# Nanobody mutations against ribosomal silencing factor RsfS

The target is RsfS from Petrotogaceae: MLKSEVFESVKEIVELLDEKEGMDISVIDMENSEIMVDYFIIVSGNSDTHMAALRDEVVRYLKDENIPILSYDKSSGYDWMIVDAGTFIVHIFSQEGRSFYDLESLWGEQKKIENII

The starting nanobody, numbered sequentially along the chain: EVQLVESGGGLVQAGGSLRLSCAASGFIFSIYVMTWYRQAPGKEREWVAAINSGGDTNYADSVKGRFTISRDNSKNTVYLQMNSLKPEDTAVYYCNVFASDRSGVLGFYWGQGTQVTVSS

Structure prediction before any mutation:
């Protein structure tokens, strides 16, 4: 899949997360990290139930678009859920979990895609 | 190339204590969140505790006040001090990290696990 096609999927996922009231949606371009992932999408939910709903919306989108799901976290009760689509990973955190794991500091404030919405 | 090796498991009576260790190599240990999980026979793997690069900690409700996670970055080792052990704590305990190795391979990396058995 071309990176531009991946980015179109990323934009659509950002829109559905925003529609479902996902908070502080951030996209990180992993191009210069030498990692075999094109994008991280990072979002916060306000409860375990809200986080699970955001995850389920992403999973539904991937299934509807016939995008393979390599793995996803089905369990609740973690501060961190993921949906791994291979070329991008959606990270769903509680607000506390997001600052605790701090993936944005690891992989880059300078790589954030501004004004994605 | 990432390796996580747990040790310190064993058989202990209820109310006893154990200290687990996880020796890490193949990645930059000091910058990542290190996590303990556990899995009892026939059950799903359960998150137990995590410690971030700054030393902040979080615990599952079932272990709060009894377990303490810590790290020693000079030894690339994370620890789990388990006090007031209950039969319900019987499980294989796993060390885990979501990290990039030095070659850029991103993923979840797991140790082989160490068995903890708490008898009544």
């Amino acid at each position: 899949m071309l990176k531009s096609e991946v980015f179109e999927s990323v934009k659509e996922i950002v829109e559905l997360l925003d529609e479902k009231e996902g908070m502080d949606i951030s996209v990180i371009d992993m191009e210069n990290s030498e990692i075999m992932v094109d994008y991280f999408i990072i979002v916060s939910g306000n409860s375990d139930t809200h986080m699970a709903a955001l995850r389920d919306e992403v999973v539904r989108y991937l299934k509807d678009e016939n995008i393979p799901i390599l793995s996803y976290d089905k369990s609740s009760g973690y501060d961190w859920m993921i949906v791994d689509a291979g070329t991008f990973i959606v990270h769903i955190f509680s607000q506390e979990g997001r600052s605790f794991y701090d993936l944005e500091s690891l992989w880059g404030e300078q790589k954030k895609i501004e004004n994605i919405i | 190339e990432v390796q996580l090796v747990e040790s310190g498991g064993g058989l202990v009576q209820a109310g006893g204590s154990l200290r687990l260790s996880c020796a890490a190599s193949g990645f930059i240990f000091s910058i990542y969140v290190m996590t303990w999980y556990r899995q009892a026979p026939g059950k799903e793997r359960e998150w137990v505790a995590a410690i971030n690069s700054g030393g902040d900690t979080n615990y599952a409700d079932s272990v709060k006040g009894r377990f303490t996670i810590s790290r020693d970055n000079s030894k690339n080792t994370v620890y789990l001090q388990m006090n007031s052990l209950k039969p319900e704590d019987t499980a294989v305990y796993y060390c885990n990290v979501f990290a990039s190795d030095r070659s850029g391979v991103l993923g979840f990396y797991w140790g082989q696990g160490t068995q903890v058995t708490v008898s009544s």

All structures and binding outcomes here are computed, and none has experimental support.

## The contacts with target F100 and W107

The first mutant combines V33R and L106N, and predicted binding is much weaker than for the starting design. Binder V33 in CDR1 rests on target F100 and Y101, while binder L106 in CDR3 meets target I35, F40 and W107. The mutant has no reliable placement, plausibly because polar side chains suit these greasy surfaces poorly.

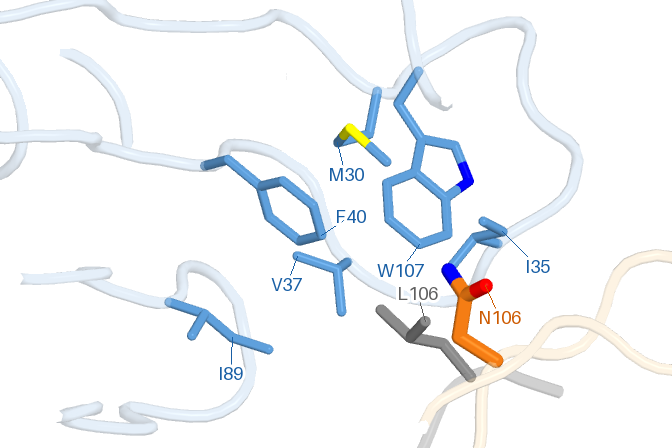
L106N laid onto the earlier pose near target I35, F40 and W107, with the old side chain gray, the new one orange and target residues blue. Each close-up shows one of several predicted models, with close polar atoms joined by dashes; the text follows the consensus of the predictions, so the two can differ.

With V33W, N58W and F108V, predicted affinity decreases sharply. Binder V33 and N58 normally touch target F100, and binder F108 lies against target W80 and I82. No clear binding mode remains: the tryptophans may crowd one patch while valine underfills the other.

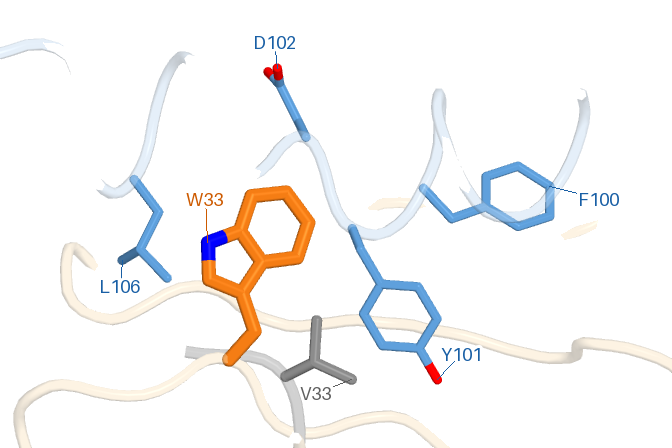
V33W beside target F100, Y101 and L106.

N52Y with S103D also comes out far behind in the prediction. Binder N52 in CDR2 packs against target F100 and hydrogen-bonds to its backbone, a bond tyrosine is unlikely to reproduce. Binder S103 grazes target E34, which might repel aspartate. With the complex unresolved, both explanations are inferences.

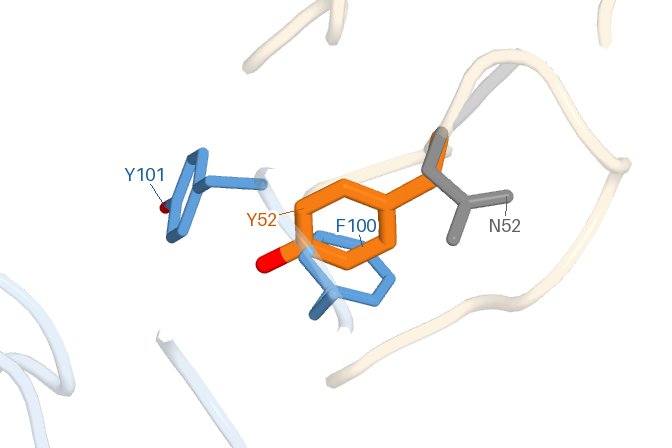
N52Y overlaid on the earlier pose, near target F100 and Y101.

Pairing V33F with N52M is expected to reduce affinity greatly, and the binder finds no convincing position. Both side chains grow beside target F100, and methionine lacks asparagine's hydrogen-bonding amide. Extra hydrophobic bulk seems a poor substitute for the original fit.

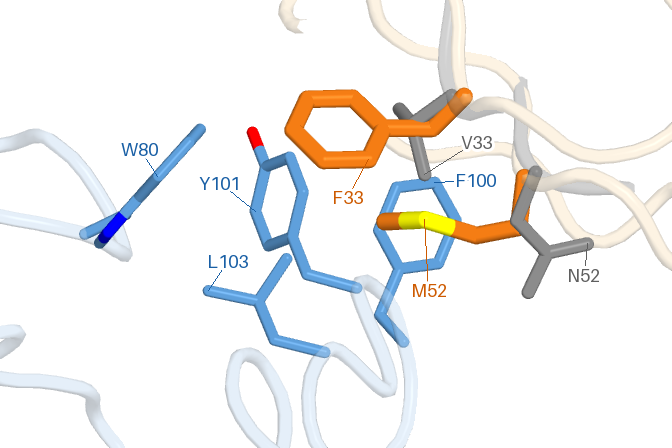
V33F and N52M superimposed on the earlier pose, with target W80, F100 and Y101.

## CDR3 and the target's strands

For F98W, S100R and L106G together, predicted binding is much reduced. Binder F98 sits on target W80 and H91, and binder S100 brushes target I35 and W107. This mutant enlarges both while removing the neighboring leucine side chain, and any of these could explain its uncertain placement.

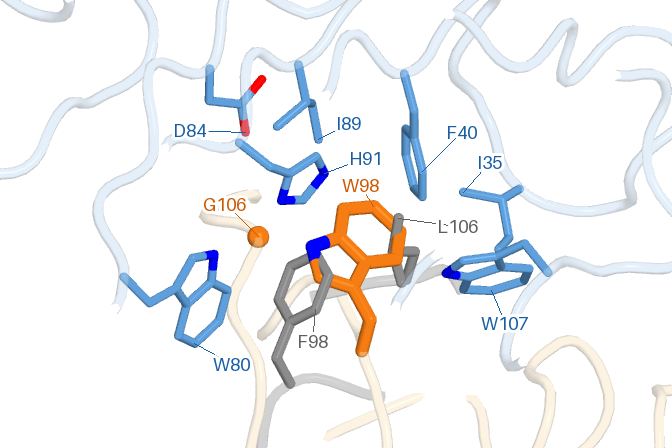
F98W and L106G among target I35, F40, W80, H91 and W107.

Predicted affinity drops steeply with L106Q and F108Y, which yield no dependable complex. Glutamine brings an amide to leucine's site on target I35, F40 and W107, and tyrosine adds a hydroxyl near target W80 and I82. Burying polar groups without partners could be the cost.

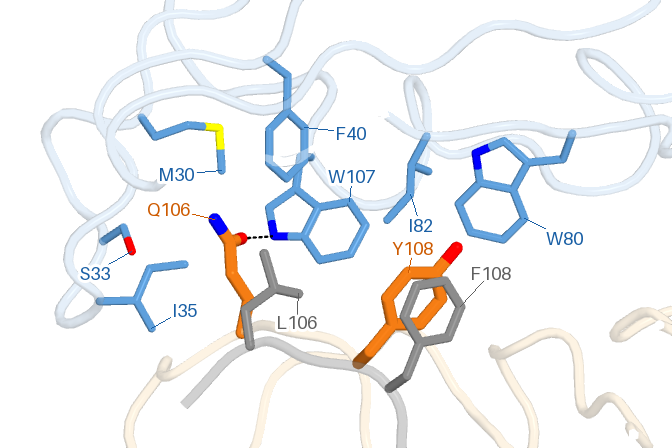
L106Q and F108Y with target I35, F40, W80, I82 and W107.

## CDR1 and CDR2 along the target's helices

N52D plus T57Y makes predicted binding far weaker, leaving the orientation undetermined. Aspartate keeps asparagine's shape but adds charge and cannot donate a hydrogen bond, which may matter at the backbone of target F100. Binder T57 only skims that residue, though its bulkier replacement could also interfere.

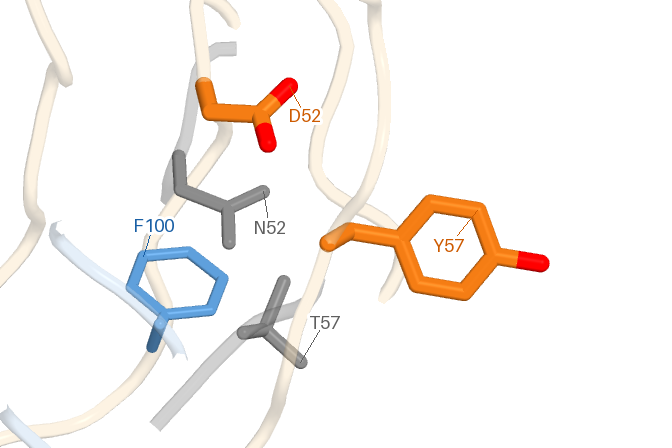
N52D and T57Y next to target F100.

The mutant carrying Y32L, S103V and F108Y falls far behind in the prediction, without a credible binding mode. It removes the binder ring lying against target L106, puts a hydrophobic group near target E34, and again adds a hydroxyl near target W80. Their effects cannot be separated.

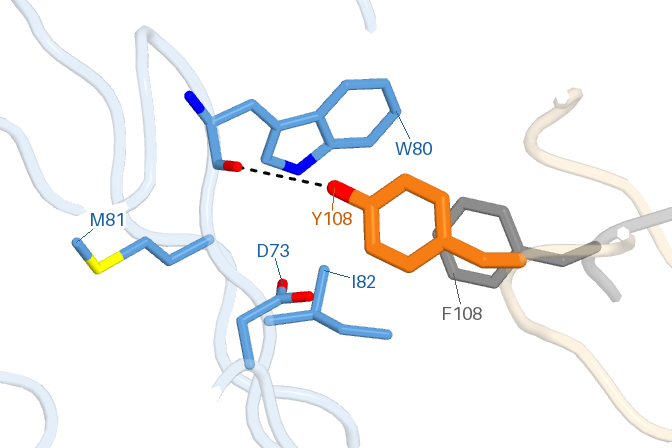
F108Y beside target D73, W80 and I82.

Y32A, I51P and N52R are together expected to reduce affinity severely. Alanine gives up the ring against target L106, and arginine replaces the compact amide at target F100. Binder I51 hardly reaches the target, but proline could distort CDR2. No trustworthy arrangement emerges to distinguish these possibilities.

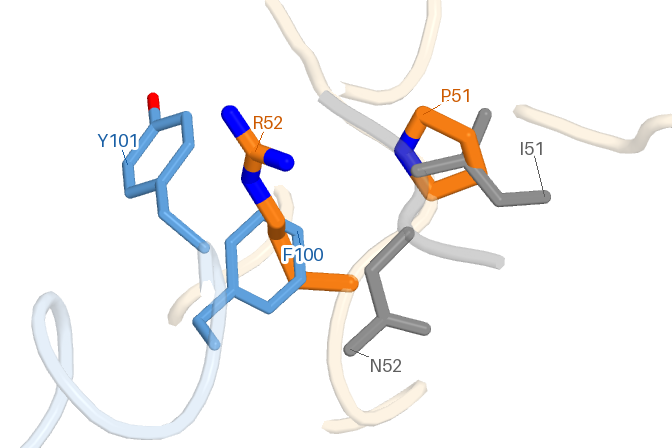
N52R and I51P placed on the earlier pose, near target F100 and Y101.

Under N52L and N58Y, predicted binding is again much weaker and the docking uncertain. Both binder asparagines originally touch target F100. Leucine is close to asparagine in size, suggesting that the lost backbone hydrogen bond matters, although tyrosine's bulk may contribute.

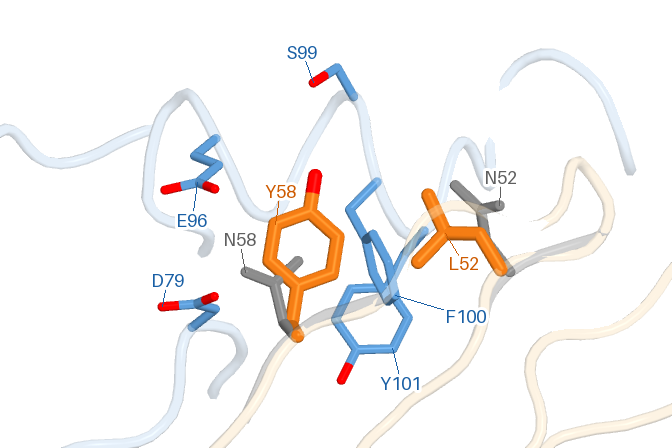
N52L and N58Y mapped onto the earlier pose, around target E96, F100 and Y101.

## Both ends of the paratope

V33L with G104L brings a large decrease in predicted affinity, and no well-defined complex. Leucine lengthens the side chain facing target F100 and Y101. Binder G104 passes close to target E34, I35 and M36, where a side chain might not fit or might restrict the loop's shape.

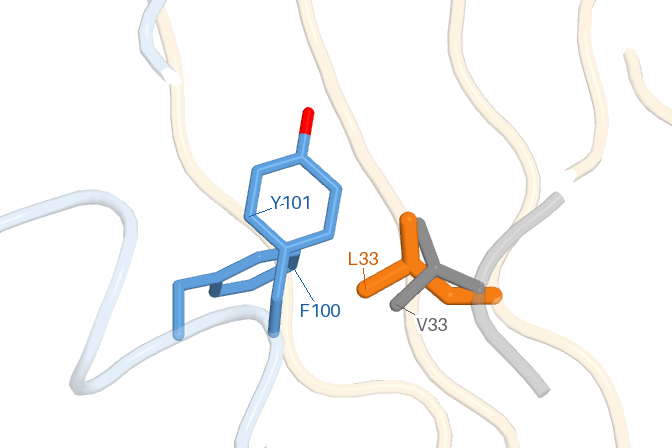
V33L facing target F100 and Y101.

With Y32H, D56R and A99T, predicted binding is essentially unchanged, so the starting design remains the running best. Binder H32 keeps tyrosine's contact with target L106, and binder R56 still lies against target F100 despite the charge reversal. Binder T99 now grazes target W107, and binder L106 picks up target V37, with no evident net benefit.

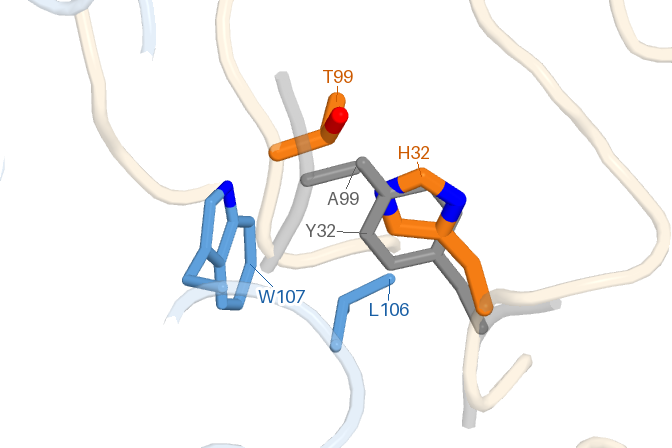
Y32H and A99T near target L106 and W107.

The combination of V33I, F98G and F108Y leaves predicted binding greatly reduced. Glycine removes the ring covering target W80 and H91, while the other mutations enlarge side chains facing target F100 and I82. The missing ring is a plausible cause, but the binder cannot be placed well enough to tell.

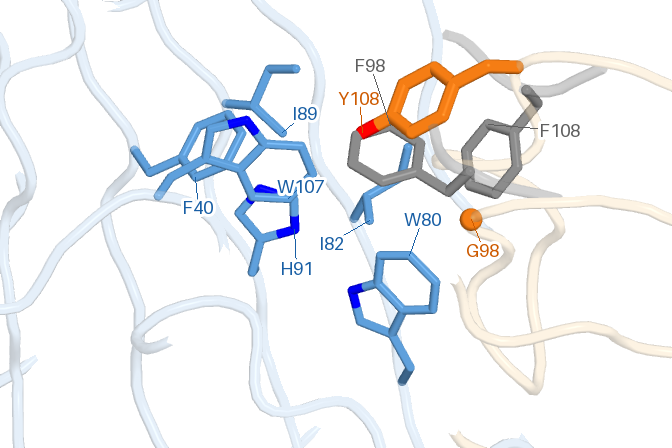
F108Y and F98G set onto the earlier pose, with target W80, I82 and H91.

F98L, S100R and G104W come out far behind in the prediction, also without a reliable complex. Leucine offers target W80 and H91 less flat surface than phenylalanine, while arginine and tryptophan may overcrowd the approach to target I35.

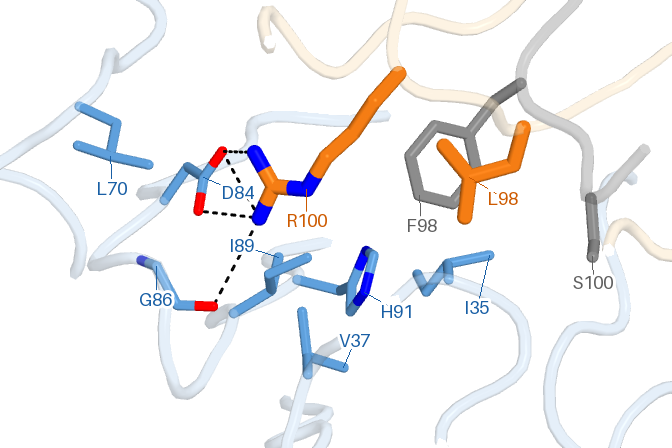
F98L and S100R near target I35, I89 and H91.

For N52A with S100L, predicted affinity decreases markedly. Binder A52 still touches target F100, but the backbone hydrogen bond is gone. Binder L100 packs against target I35, which serine only brushed. The added packing apparently fails to offset the lost bond, though neither mutation is tested alone.

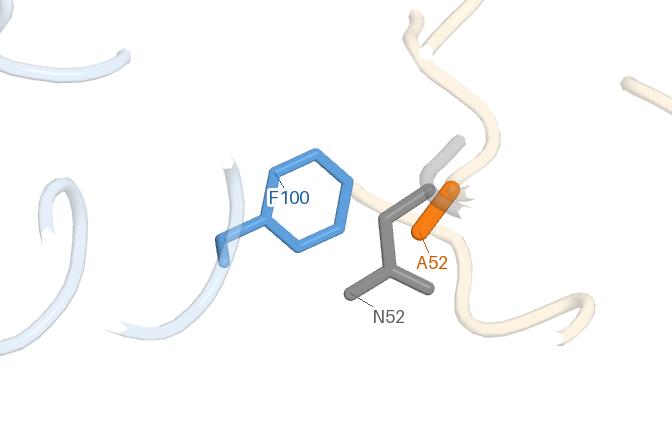
N52A against target F100.

I31V, A50V and R102S together make predicted binding stronger, and this mutant becomes the running best. Binder V31 retains the contact with target L106. Binder V50 reaches target Y78 as well as F100, where alanine met only F100, while binder V33 loses its F100 contact. Binder position 102 has no consistent partner before or after. Valine filling space between the target rings is an attractive explanation, but it is not isolated.

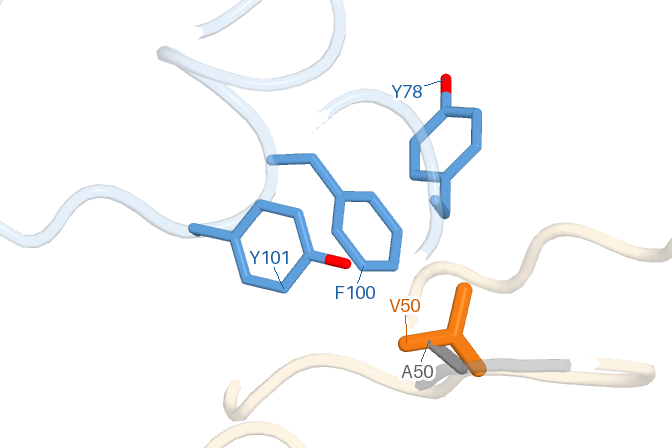
A50V with target Y78, F100 and Y101.

## The rim around target L106

Adding Y32D, N52G and D56N to the new running best is expected to reduce affinity substantially. The binder adopts a different pose. Its Y32 had covered target L106 and W107, whereas D32 merely brushes W107. Binder G52 loses the bond to target F100 and skims target L106, and binder N56 leaves F100 to hydrogen-bond with the backbone of target S105. That new bond seems insufficient compensation.

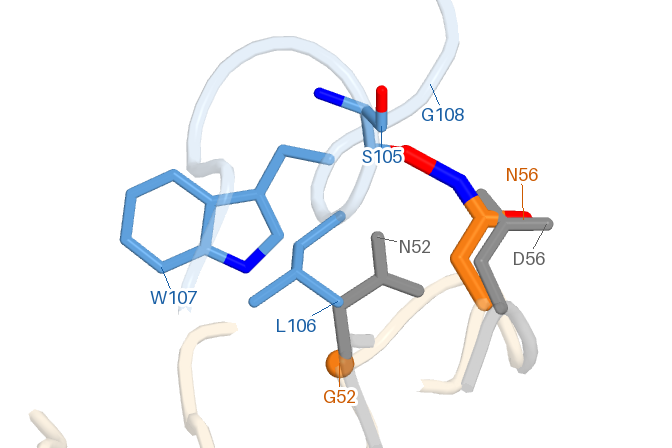
D56N and N52G near target S105, L106 and W107, with the old binder laid onto the new pose.

With Y32I and D56R, predicted binding is far weaker than for the running best. The pose shifts: binder I32 only grazes target L103 and L106, binder R56 slips from target F100 to the edge of D102, and binder V33 meets target W80. Because D56R was tolerated earlier alongside histidine at 32, losing the ring is the likelier cause, though the backgrounds differ.

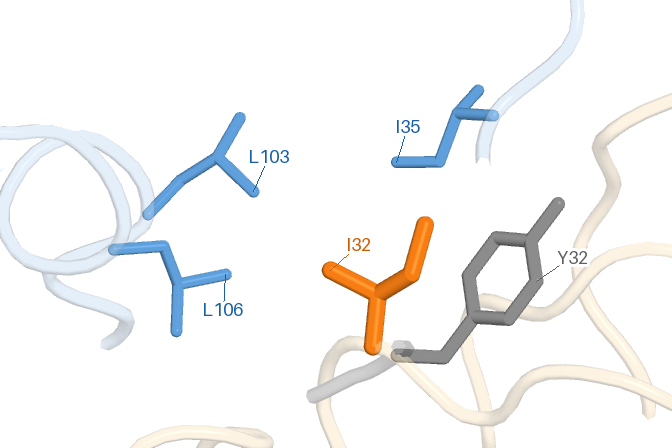
Y32I near target I35, L103 and L106, with the old binder overlaid on the new pose.

Y32F with A99V comes out ahead in the prediction and becomes the running best. Binder F32 preserves the contacts with target L106 and W107, so tyrosine's hydroxyl appears dispensable. Binder V99 has no persistent target contact, but binder L106 gains target V37, as it did in the A99T mutant. A branched residue at 99 may adjust CDR3, although position 32 changes in both cases.

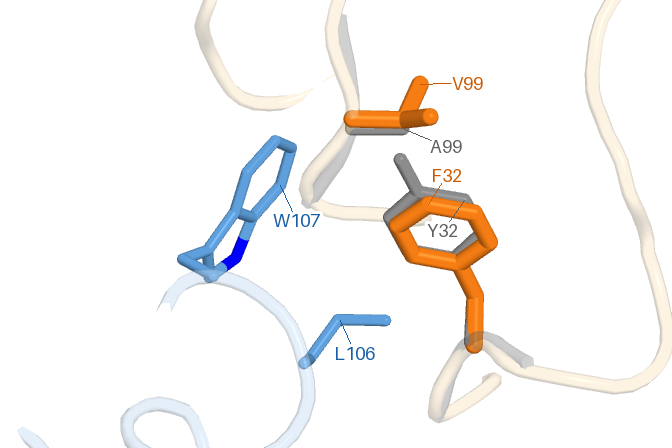
Y32F and A99V beside target L106 and W107.

## The whole interface

The best design overall carries I31V, Y32F, A50V, A99V and R102S. Its predicted binding is improved over the start, with moderate confidence in the modelled interface.

Its sequence is: EVQLVESGGGLVQAGGSLRLSCAASGFIFSVFVMTWYRQAPGKEREWVAVINSGGDTNYADSVKGRFTISRDNSKNTVYLQMNSLKPEDTAVYYCNVFVSDSSGVLGFYWGQGTQVTVSS

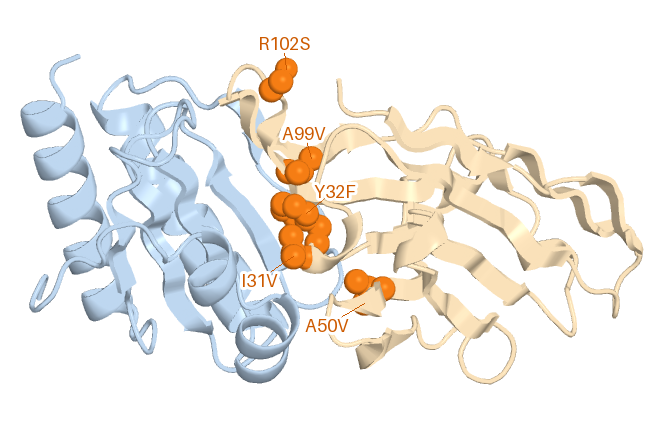
The final complex, with the target pale blue, the binder pale orange and side chains that differ from the start as orange spheres.

The predictions favor close hydrophobic packing with a few well-placed hydrogen bonds. In CDR3, that means binder F98 and F108 on target W80, and binder L106 against target I35, V37, F40 and W107. Small residues at binder 100 and 104 follow the target's loop, with G104 making a backbone hydrogen bond to target M36.

Along the helices, the predictions favor a ring at binder 32, as in the final phenylalanine, and compact valines at 31, 33 and 50. Binder N52 supplies the bond to the backbone of target F100, while binder W47 and N58 meet target Y78, the latter through a hydrogen bond.

They disfavor replacing binder N52 or F98, enlarging V33, swapping F108 for tyrosine or valine, putting polar residues or glycine at binder 106, and losing the ring at 32. Every mutant here carries several mutations, so these preferences are inferred from recurring patterns.